Target, a DNA alkylation repair enzyme from bacteria: MPTVNEVMHLLEEHQSPSTKKTLMVHGAREPFFGVKVGDMKAIMKTLKIKKDHQLALDLYATGNSDAMYFAGLIADEKKVTKAELKQWLKAAYWYMLYDFTVPWLAAESPFGEELGLEWIDSPEENIASAGWATLSNWMHLQSNDRLNLALYQSLLERVQKNIHQAQNRVRYTMNGFIIALGTQLPELTERCIEVSENLGKIEVNMGGTSCKVPDAGEYIFKIQEMGRIGKKKKMARC
Binder, the starting nanobody: DVQLQASGGGSVQAGGSLRLSCVASQNIFSKHISGWYRQVPGSQRERVALISKKRTAIAGSVEGRFTISRDNAKNSIYLQMNNLKPEDSAVYYCRAYAGGIYWGQGTQVTVSS

This is the structural model for those sequences.
């Protein structure tokens, strides 16, 4: 049975100075090793870890960003609690954790919509940003008959009203919400495109990275042309 | 409230062409997303084409055969349908968003073999 120490040793063996430098530009801070996601997945295969919820909790508690990301990959969405997800979000000190790791796990759990709705009301940037990301992932995973159309329509109007005044990372995940909604709920595809065009460019400080904020309307139009509106994912975690 | 009037349907042989028109009672097409939908009996309405302030999109099933356009001076959008096939037979509806969703009454297109 893999231990925290065994995982930490393998993560350290896969450290890469170039990966660490890149992650620091994106906002990662010590402690971490700088491990590629592909190498993390190789470690999972080597240790034969499918899902191990207690190991995930212990790895996340180390505070090491690579270990926290790895914890997200191996956590059991059927065992995770609301309290654990809230605690993980509170400890998520940079956007890879609060826009990706935690929202992925939350959306795969039974609590994704509830937590997403709670989190978008927070005055704290990391929590609000995670809320919009969680709702986006929820829509990609849930069948449309389980999604309340009036609720998501009202959230879209809230995004249109508030996105330009929102905190930096919240603007990024609000834009992602427009995309997710427009690509997943056909009844709102046209409105999402219109909202994107009304809003114009969504300004997000990407911190010197080469990452770009997608034009939501353009992205949704492309998905429409491909005939993939409403096409669901099997999982959020990557 | 906005009223939409769709016209231009009819019967045509396979390979033929038709041009559908949708006239709005108010100037909405320059400001709001609109499009064309079609419905065969027993099915849900299918989105065929969209036009926004900036872009158009055509459903993959009719790509290369159908084109959507707008004439702001006439408060109108159009669907040019070329190389029509029997499977294109349907009631065609225009739709617009303008503070709410508005539908035209529909125009029948029938394509015979």
């Amino acid at each position: 049975m893999p231990t925290v120490n065994e995982v930490m040793h393998l993560l350290e063996e896969h450290q890469s100075p170039s990966t660490k430098k890149t992650l620091m530009v994106h906002g990662a801070r010590e402690p971490f090793f700088g491990v590629k996601v592909g190498d993390m997945k190789a470690i999972m295969k080597t240790l034969k870890i499918k899902k191990d919820h207690q190991l995930a909790l212990d790895l996340y508690a180390t505070g090491n960003s690579d270990a926290m990301y790895f914890a997200g990959l191996i956590a059991d969405e059927k065992k995770v609690t609301k309290a654990e997800l809230k605690q993980w979000l509170k400890a998520a000190y940079w956007y890879m954790l609060y826009d990706f790791t935690v929202p992925w796990l939350a959306a795969e759990s039974p609590f994704g919509e509830e937590l997403g709705l709670e989190w978008i009301d927070s005055p704290e940037e990391n929590i609000a940003s995670a809320g919009w990301a969680t709702l986006s992932n929820w829509m990609h995973l849930q069948s449309n008959d389980r999604l309340n159309l009036a609720l998501y329509q009202s959230l879209l109007e809230r995004v249109q009203k508030n996105i330009h005044q929102a905190q930096n990372r919240v603007r990024y995940t609000m834009n992602g919400f427009i995309i997710a909604l427009g690509t997943q709920l056909p009844e709102l595809t046209e409105r999402c495109i219109e909202v994107s065009e009304n809003l114009g460019k969504i300004e997000v400080n990407m911190g010197g990275t080469s990452c770009k904020v997608p034009d939501a309307g353009e992205y949704i139009f492309k998905i429409q042309e491909m005939g993939r509106i409403g096409k669901k994912k099997k999982m959020a975690r990557c | 409230d906005v009223q939409l009037q769709a016209s231009g349907g009819g019967s045509v042989q396979a390979g033929g062409s038709l041009r559908l028109s949708c006239v709005a009672s108010q100037n909405i097409f320059s400001k709001h997303i609109s499009g064309w939908y079609r419905q065969v009996p027993g099915s849900q309405r299918e989105r065929v084409a969209l036009i926004s302030k900036k872009r158009t999109a055509i459903a993959g099933s009719v790509e290369g055969r159908f084109t959507i356009s707008r004439d702001n001076a006439k408060n109108s959008i159009y669907l040019q349908m070329n190389n029509l096939k029997p499977e294109d037979s349907a009631v065609y509806y225009c739709r617009a968003y303008a503070g709410g969703i508005y539908w035209g009454q529909g125009t029948q297109v029938t394509v015979s073999s």

Residues are numbered sequentially along each chain shown. Every structure and every binding effect described here is the output of computation; nothing has been measured.

The modelled site is a mostly helical surface of the target, rich in acid: Glu190, Glu194, Glu197, Glu218 and Glu225, with Asp215 in a nearby loop. Among these charges sit two nonpolar residues, Ile193 and Phe221. The starting nanobody meets the acids with arginines. Arg47 and Arg95 form salt bridges with Glu190, and Arg55 forms one with Glu197 while resting against Phe221. In CDR1, His32 hydrogen-bonds to Glu194, and Ile33 lies against Glu190, Ile193 and Glu194. In CDR2, Leu50 touches Glu190 and Ser52 hydrogen-bonds to Glu197. This design is the first baseline.

The first mutant carries two CDR2 substitutions, Ser52 to His and Lys54 to Asn. It is predicted to bind far worse, and the baseline stays. In the baseline, Ser52 hydrogen-bonds to Glu197 and touches Phe221, while Lys54 lies against Glu197. The model finds no reliable placement for the mutant, so its new contacts are unknown. Losing the positive charge of Lys54 beside an acid may contribute, but the pair cannot be separated.

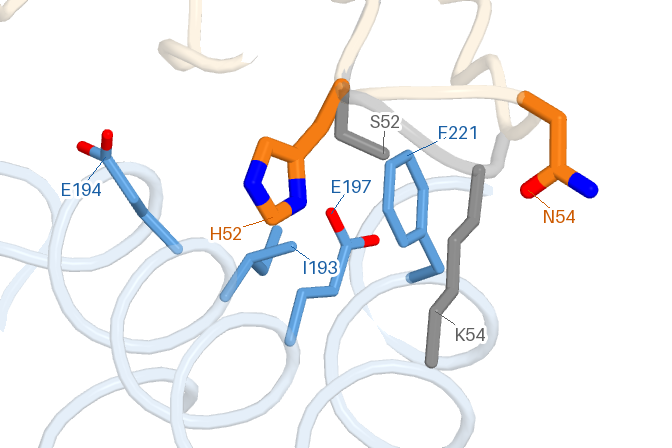
Ser52 to His and Lys54 to Asn, laid onto the earlier design's pose, with old side chains in gray, new ones in orange and target residues Ile193, Glu194, Glu197 and Phe221 in blue. Each close-up shows one of several predicted models, with close polar atoms joined by dashes; the description keeps to bonds found in a majority of the models.

The next mutant combines Ile33 to Tyr in CDR1 with Lys54 to Arg in CDR2. It is far inferior by the score, and the baseline is unchanged. Ile33 sits against Glu190, Ile193 and Glu194, where a tyrosine is probably too bulky. Arginine keeps the positive charge of Lys54 near Glu197, so charge loss is not the explanation here. Again the modelled pose is too uncertain to read contacts from.

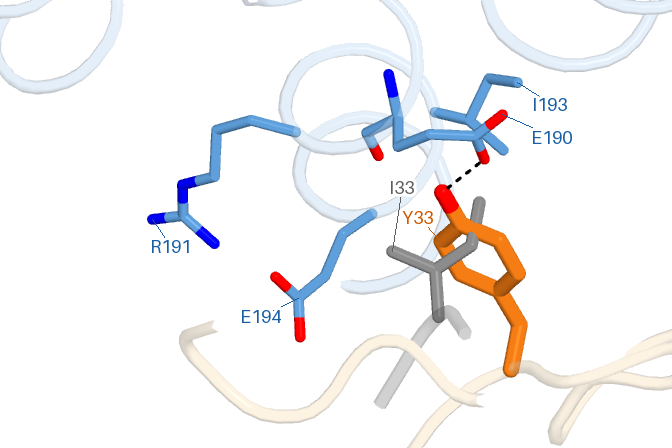
Ile33 to Tyr, shown with target residues Glu190, Arg191, Ile193 and Glu194.

Leu50 to Phe and Ser52 to Asp, both in CDR2, come together in the following mutant, which is expected to be a much weaker binder. The baseline holds. Leu50 touches Glu190, and Ser52 hydrogen-bonds to Glu197 and touches Phe221. An aspartate at position 52 would put a negative charge near Glu197, a likely source of repulsion, though the phenylalanine may share the blame. No dependable pose emerges to settle it.

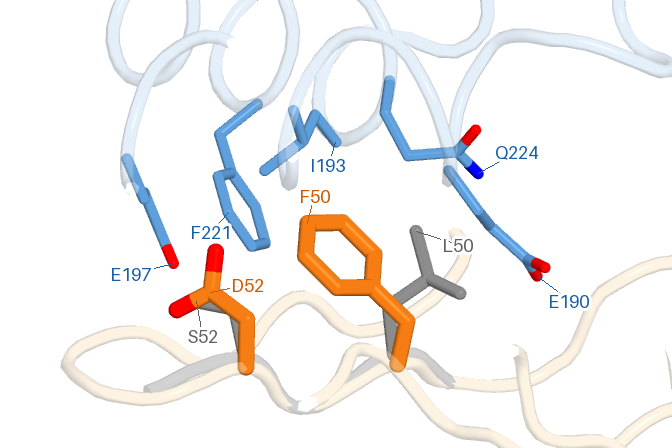
Leu50 to Phe and Ser52 to Asp, laid onto the earlier design's pose, with target residues Glu190, Ile193, Glu197, Phe221 and Gln224.

A single substitution, Ile33 to Asn, is predicted to be strongly deleterious, and the baseline remains. The isoleucine offers a nonpolar side chain to Ile193 and to the flanking Glu190 and Glu194. Asparagine is polar and probably a poor partner for Ile193. The model does not place this mutant with confidence, so what asparagine would touch is not known.

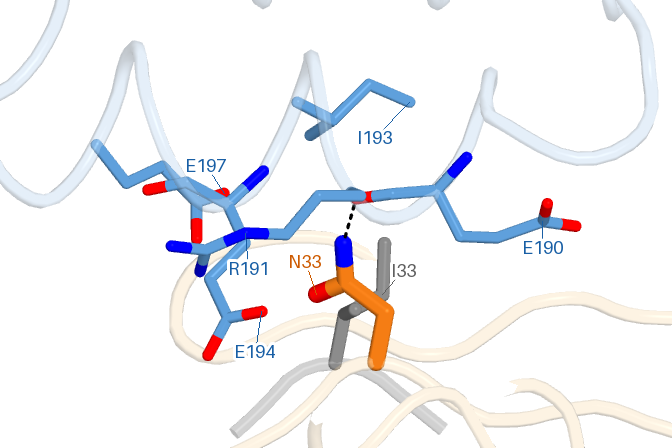
Ile33 to Asn, shown with target residues Glu190, Arg191, Ile193, Glu194 and Glu197.

Arg55 to Phe, in CDR2, gives a mutant predicted to bind far worse than the baseline, which is kept. Arg55 forms a salt bridge with Glu197 and lies against Glu218 and Phe221. Phenylalanine could in principle suit Phe221, but it has no charge to offer the acids, which is the likelier reason for the drop. Its actual contacts cannot be read, because the pose is unreliable.

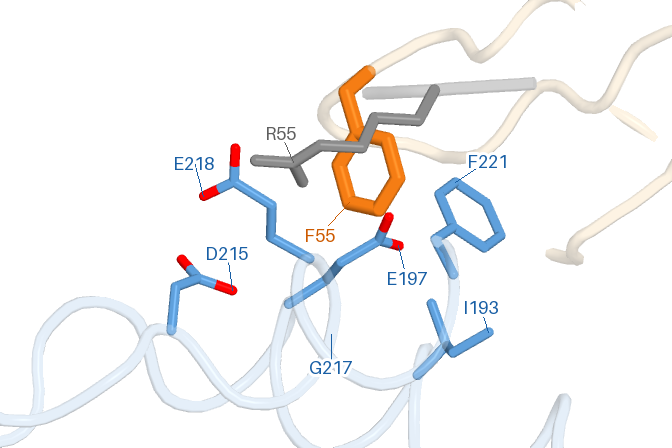
Arg55 to Phe, shown with target residues Ile193, Glu197, Asp215, Gly217, Glu218 and Phe221.

At the same position, Arg55 to Thr is also inferior by the score, plainly so, and the baseline does not move. The arginine's salt bridge with Glu197 and its contacts with Glu218 and Phe221 are again what is at stake. Threonine is short and uncharged, so it probably cannot replace them. The model gives no trustworthy placement for this mutant either.

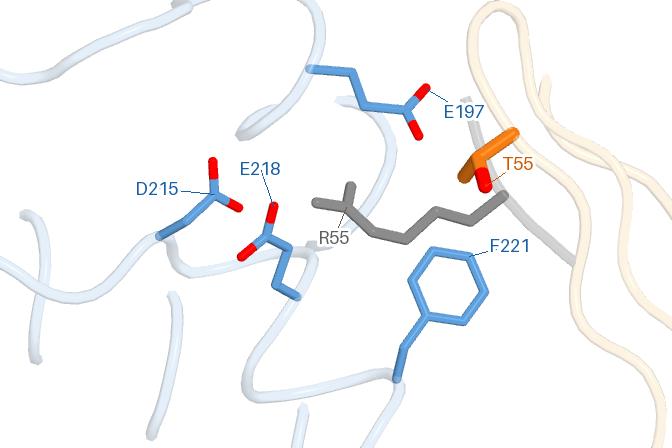
Arg55 to Thr, shown with target residues Glu197, Asp215, Glu218 and Phe221.

Ala59 to Leu, near the end of CDR2, is predicted to be strongly beneficial, and this mutant becomes the new baseline. Ala59 has no steady contact with the target. Leu59 makes only light contact with Gln224, Glu225 and Gly227, while the backbone of Arg47 gains a hydrogen bond to Gln224. The larger nonpolar side chain may help cover this edge of the site, but contacts this modest do not fully account for so large a gain.

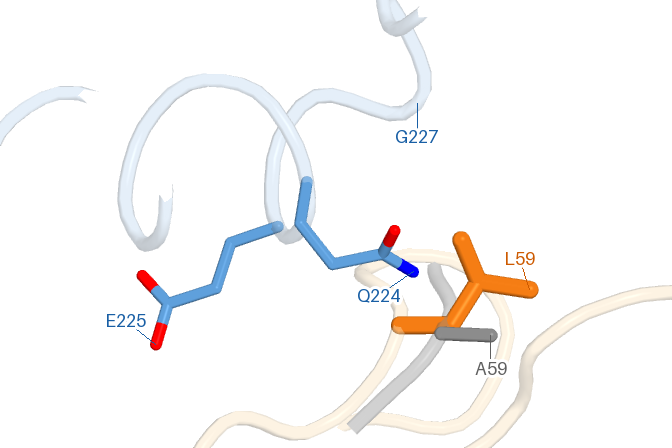
Ala59 to Leu, shown with target residues Gln224, Glu225 and Gly227.

Built on Leu59, the next mutant pairs Ile33 to Val with Ala57 to Ser. It is expected to be a stronger binder and is carried forward as the baseline. Val33 keeps all the contacts of Ile33, with Glu190, Ile193 and Glu194. Ser57 still touches Phe221 and adds a hydrogen bond to Glu225, which a polar side chain can make and alanine's cannot. His32 now rests against Glu194, while Arg55 loses a salt bridge with Asp215. The new hydrogen bond is a plausible source of the gain, but neither substitution was tested alone.

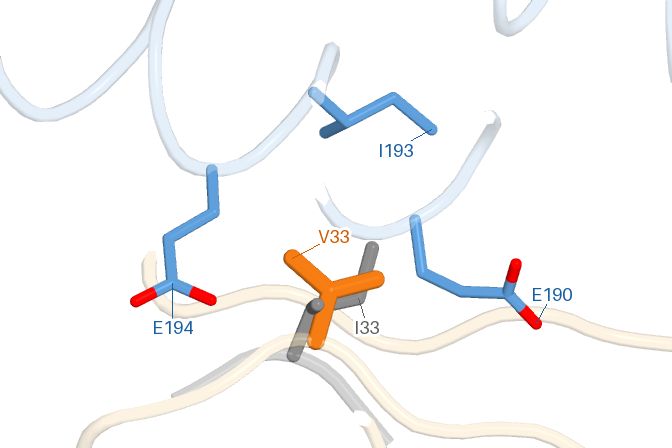
Ile33 to Val, shown with target residues Glu190, Ile193 and Glu194.

Ser52 to Thr and Ile58 to Val make up the following mutant, which is predicted to bind far worse; the baseline stands. Thr52 keeps the hydrogen bond to Glu197 and even adds contact with Glu197 and Phe221. Val58 touches Glu225 as lightly as Ile58 did. The one recorded loss is the hydrogen bond from the backbone of Lys53 to Glu197. That seems too little to explain so large a drop.

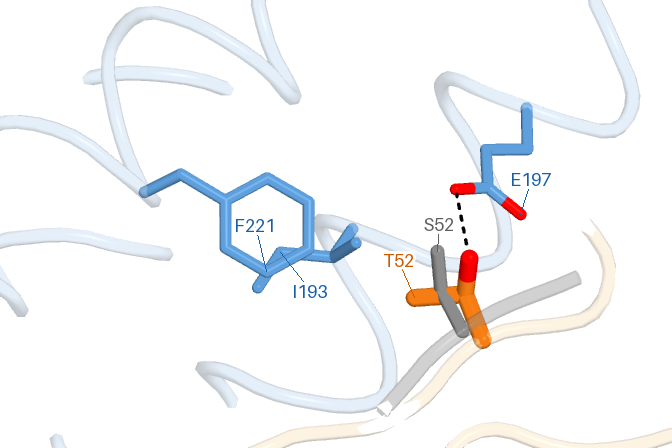
Ser52 to Thr, shown with target residues Ile193, Glu197 and Phe221.

Arg55 to Phe is now tried on the improved baseline. It is again predicted to be deleterious, and the baseline is retained. This time the pose is readable. Phe55 still lies against Glu218 and Phe221, as Arg55 did, and Leu50 and Ser52 gain contacts with Gln224 and Phe221 respectively. What disappears is the arginine's pair of salt bridges, with Glu218 and Glu225. Loss of charge pairing is thus the likely cause.

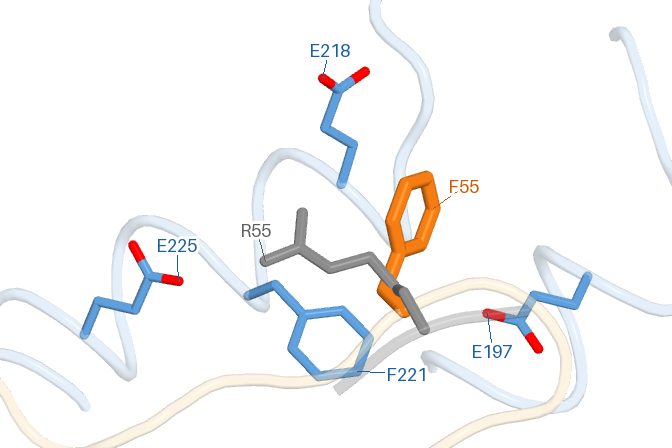
Arg55 to Phe on the later baseline, shown with target residues Glu197, Glu218, Phe221 and Glu225.

Another mutant joins Val33 to Asp in CDR1 with Ile101 to Leu in CDR3. It is far inferior by the score and is not carried forward. Asp33 loses contact with Ile193 and sits near Glu194 and Glu197, where like charges probably repel, despite a hydrogen bond to the backbone of Glu194. Leu101 makes firmer contact with Glu187 than Ile101 did. Arg55 gains salt bridges with Glu197 and Asp215, but Arg95 loses its hydrogen bond to the backbone of Glu187, and His32 and Lys53 lose contacts too.

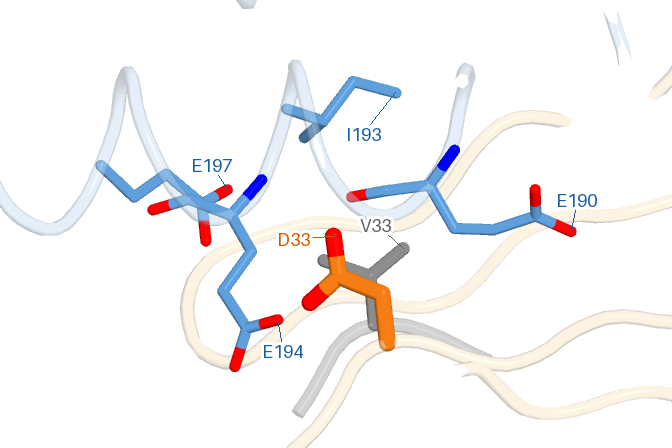
Val33 to Asp, shown with target residues Glu190, Ile193, Glu194 and Glu197.

Lys54 to Arg returns, now with Tyr97 to Glu in CDR3. This mutant is predicted to bind better and becomes the baseline. Arg54 keeps the contact with Glu197 and adds salt bridges with Glu197 and Asp215, a likely benefit on an acidic surface. Glu97 is harder to read: it loses the tyrosine's hydrogen bond to Gln153, still touches Arg191, and sits near the like-charged Glu190. Arg47 and Arg95 both gain contact with Glu190. The two substitutions' shares remain unresolved.

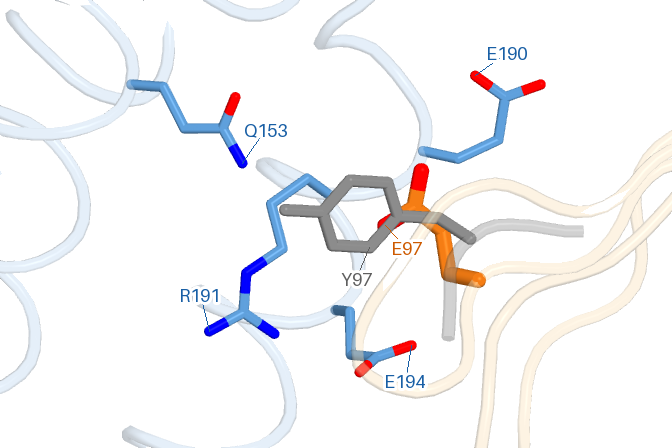
Tyr97 to Glu, shown with target residues Gln153, Glu190, Arg191 and Glu194.

Leu50 to Ala, tested alone, is expected to give a weaker binder, so the baseline stays. Leu50 touches both Glu190 and Phe221; Ala50 reaches only Phe221. The smaller side chain probably leaves part of the surface uncovered. Arg47 also loses its contact with Glu190 and its backbone hydrogen bond to Gln224, and Arg54 its salt bridge with Glu197. A new hydrogen bond from Ser57 to Gln224 does not make up for this in the prediction.

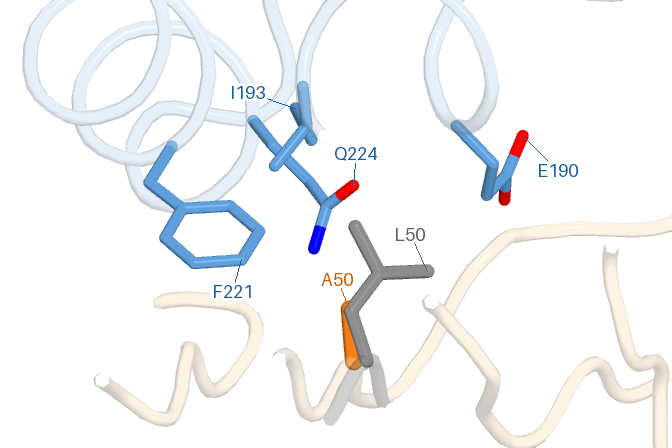
Leu50 to Ala, shown with target residues Glu190, Ile193, Phe221 and Gln224.

Leu50 to Val with Ile58 to Pro is likewise predicted to bind worse, leaving the baseline in place. Val50 still touches Glu190 and Phe221, but Pro58 loses the light contact of Ile58 with Glu225. Arg47 drops two hydrogen bonds to Gln224, one from its backbone and one from its side chain, and Lys53 loses its hydrogen bond to Asn198. These losses fit the decline, though they cannot be assigned to one substitution.

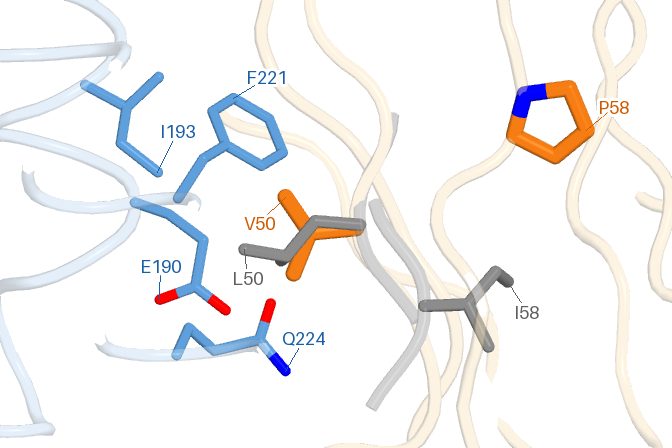
Leu50 to Val and Ile58 to Pro, shown with target residues Glu190, Ile193, Phe221 and Gln224.

Val33 to Lys and Arg95 to Lys together are predicted to be severely deleterious, and the baseline is kept. Val33 lies against Glu190, Ile193 and Glu194; Arg95 forms a salt bridge with Glu190 and hydrogen-bonds to the backbone of Glu187. Both new residues are positively charged, so charge alone evidently does not suffice. A long charged side chain is probably a poor match for Ile193. The pose is too uncertain to say more.

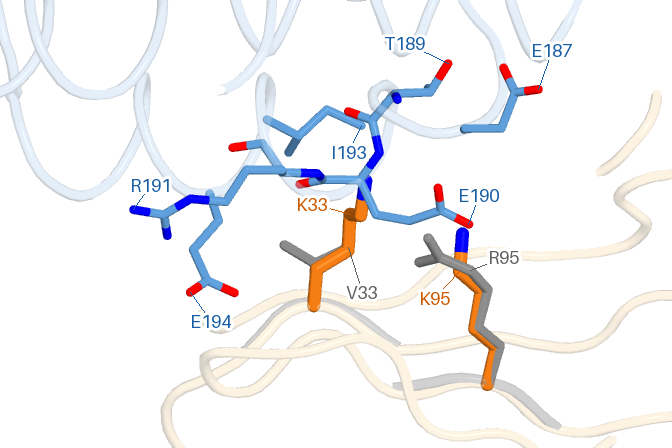
Val33 to Lys and Arg95 to Lys, laid onto the earlier design's pose, with target residues Glu187, Thr189, Glu190, Arg191, Ile193 and Glu194.

His32 to Arg and Arg55 to Ala form a mutant that is inferior by the score, and the baseline is unchanged. Arg32 gains a salt bridge with Glu194 but also sits near the like-charged Arg191. Ala55 keeps contact with Phe221 and gives up the salt bridges with Glu218 and Glu225, a probable cost. Arg54 also loses its salt bridges with Glu197 and Asp215.

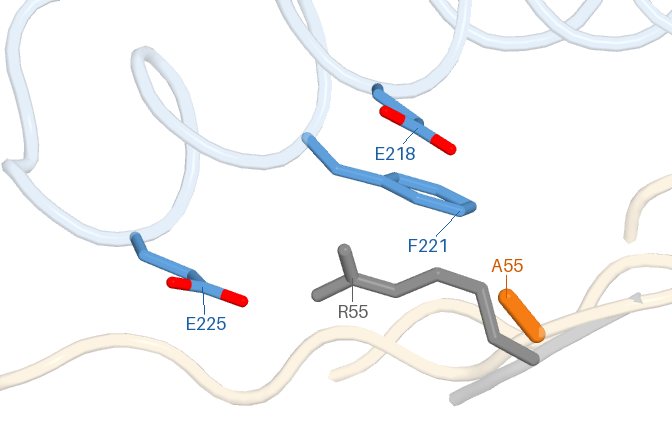
Arg55 to Ala, shown with target residues Glu218, Phe221 and Glu225.

The overall best is therefore the mutant that introduced Arg54 and Glu97. It differs from the starting nanobody by Val33, Arg54, Ser57, Leu59 and Glu97, and is predicted to bind far better than it.

Best design: DVQLQASGGGSVQAGGSLRLSCVASQNIFSKHVSGWYRQVPGSQRERVALISKRRTSILGSVEGRFTISRDNAKNSIYLQMNNLKPEDSAVYYCRAEAGGIYWGQGTQVTVSS

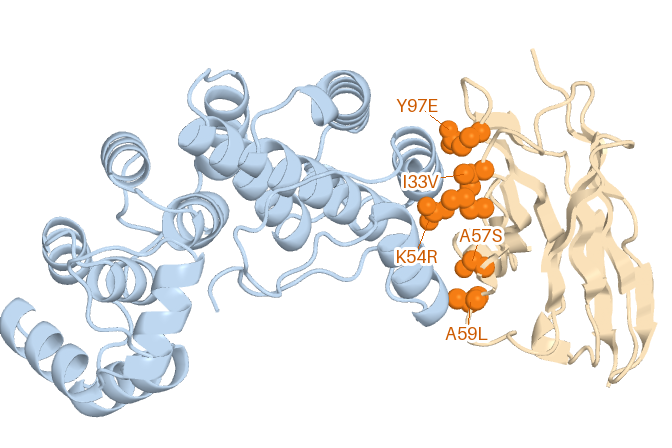
The whole final complex, with the target in pale blue, the binder in pale orange and the side chains that differ from the start as orange spheres.

For this target, the predictions favor positive charge set against the acids, with compact nonpolar side chains between. Position 55 is the clearest case: arginine outscores phenylalanine, threonine and, in a paired test, alanine. Arg47 and Arg95 engage Glu190, though Arg47 was never varied and Arg95 only alongside position 33. Arginine at 54 appears in both a failed pair and a successful one, so its benefit is likely but unproven.

Position 33 favors a modest nonpolar residue, valine or isoleucine, facing Ile193; tyrosine, asparagine, aspartate and lysine all accompany large predicted losses, only asparagine on its own. Position 50 favors leucine over alanine and, in pairs, over phenylalanine and valine. Position 59 favors leucine over alanine, the clearest single gain. Serine suits position 57, where it can hydrogen-bond to Glu225, and is best left at 52, where histidine, aspartate and threonine all fared worse in pairs.

The predictions advise against removing Arg55, and against placing bulk, polarity or charge at position 33. New acids near the glutamates are a risk, yet Glu97 belongs to the best design, so that caution is not a rule.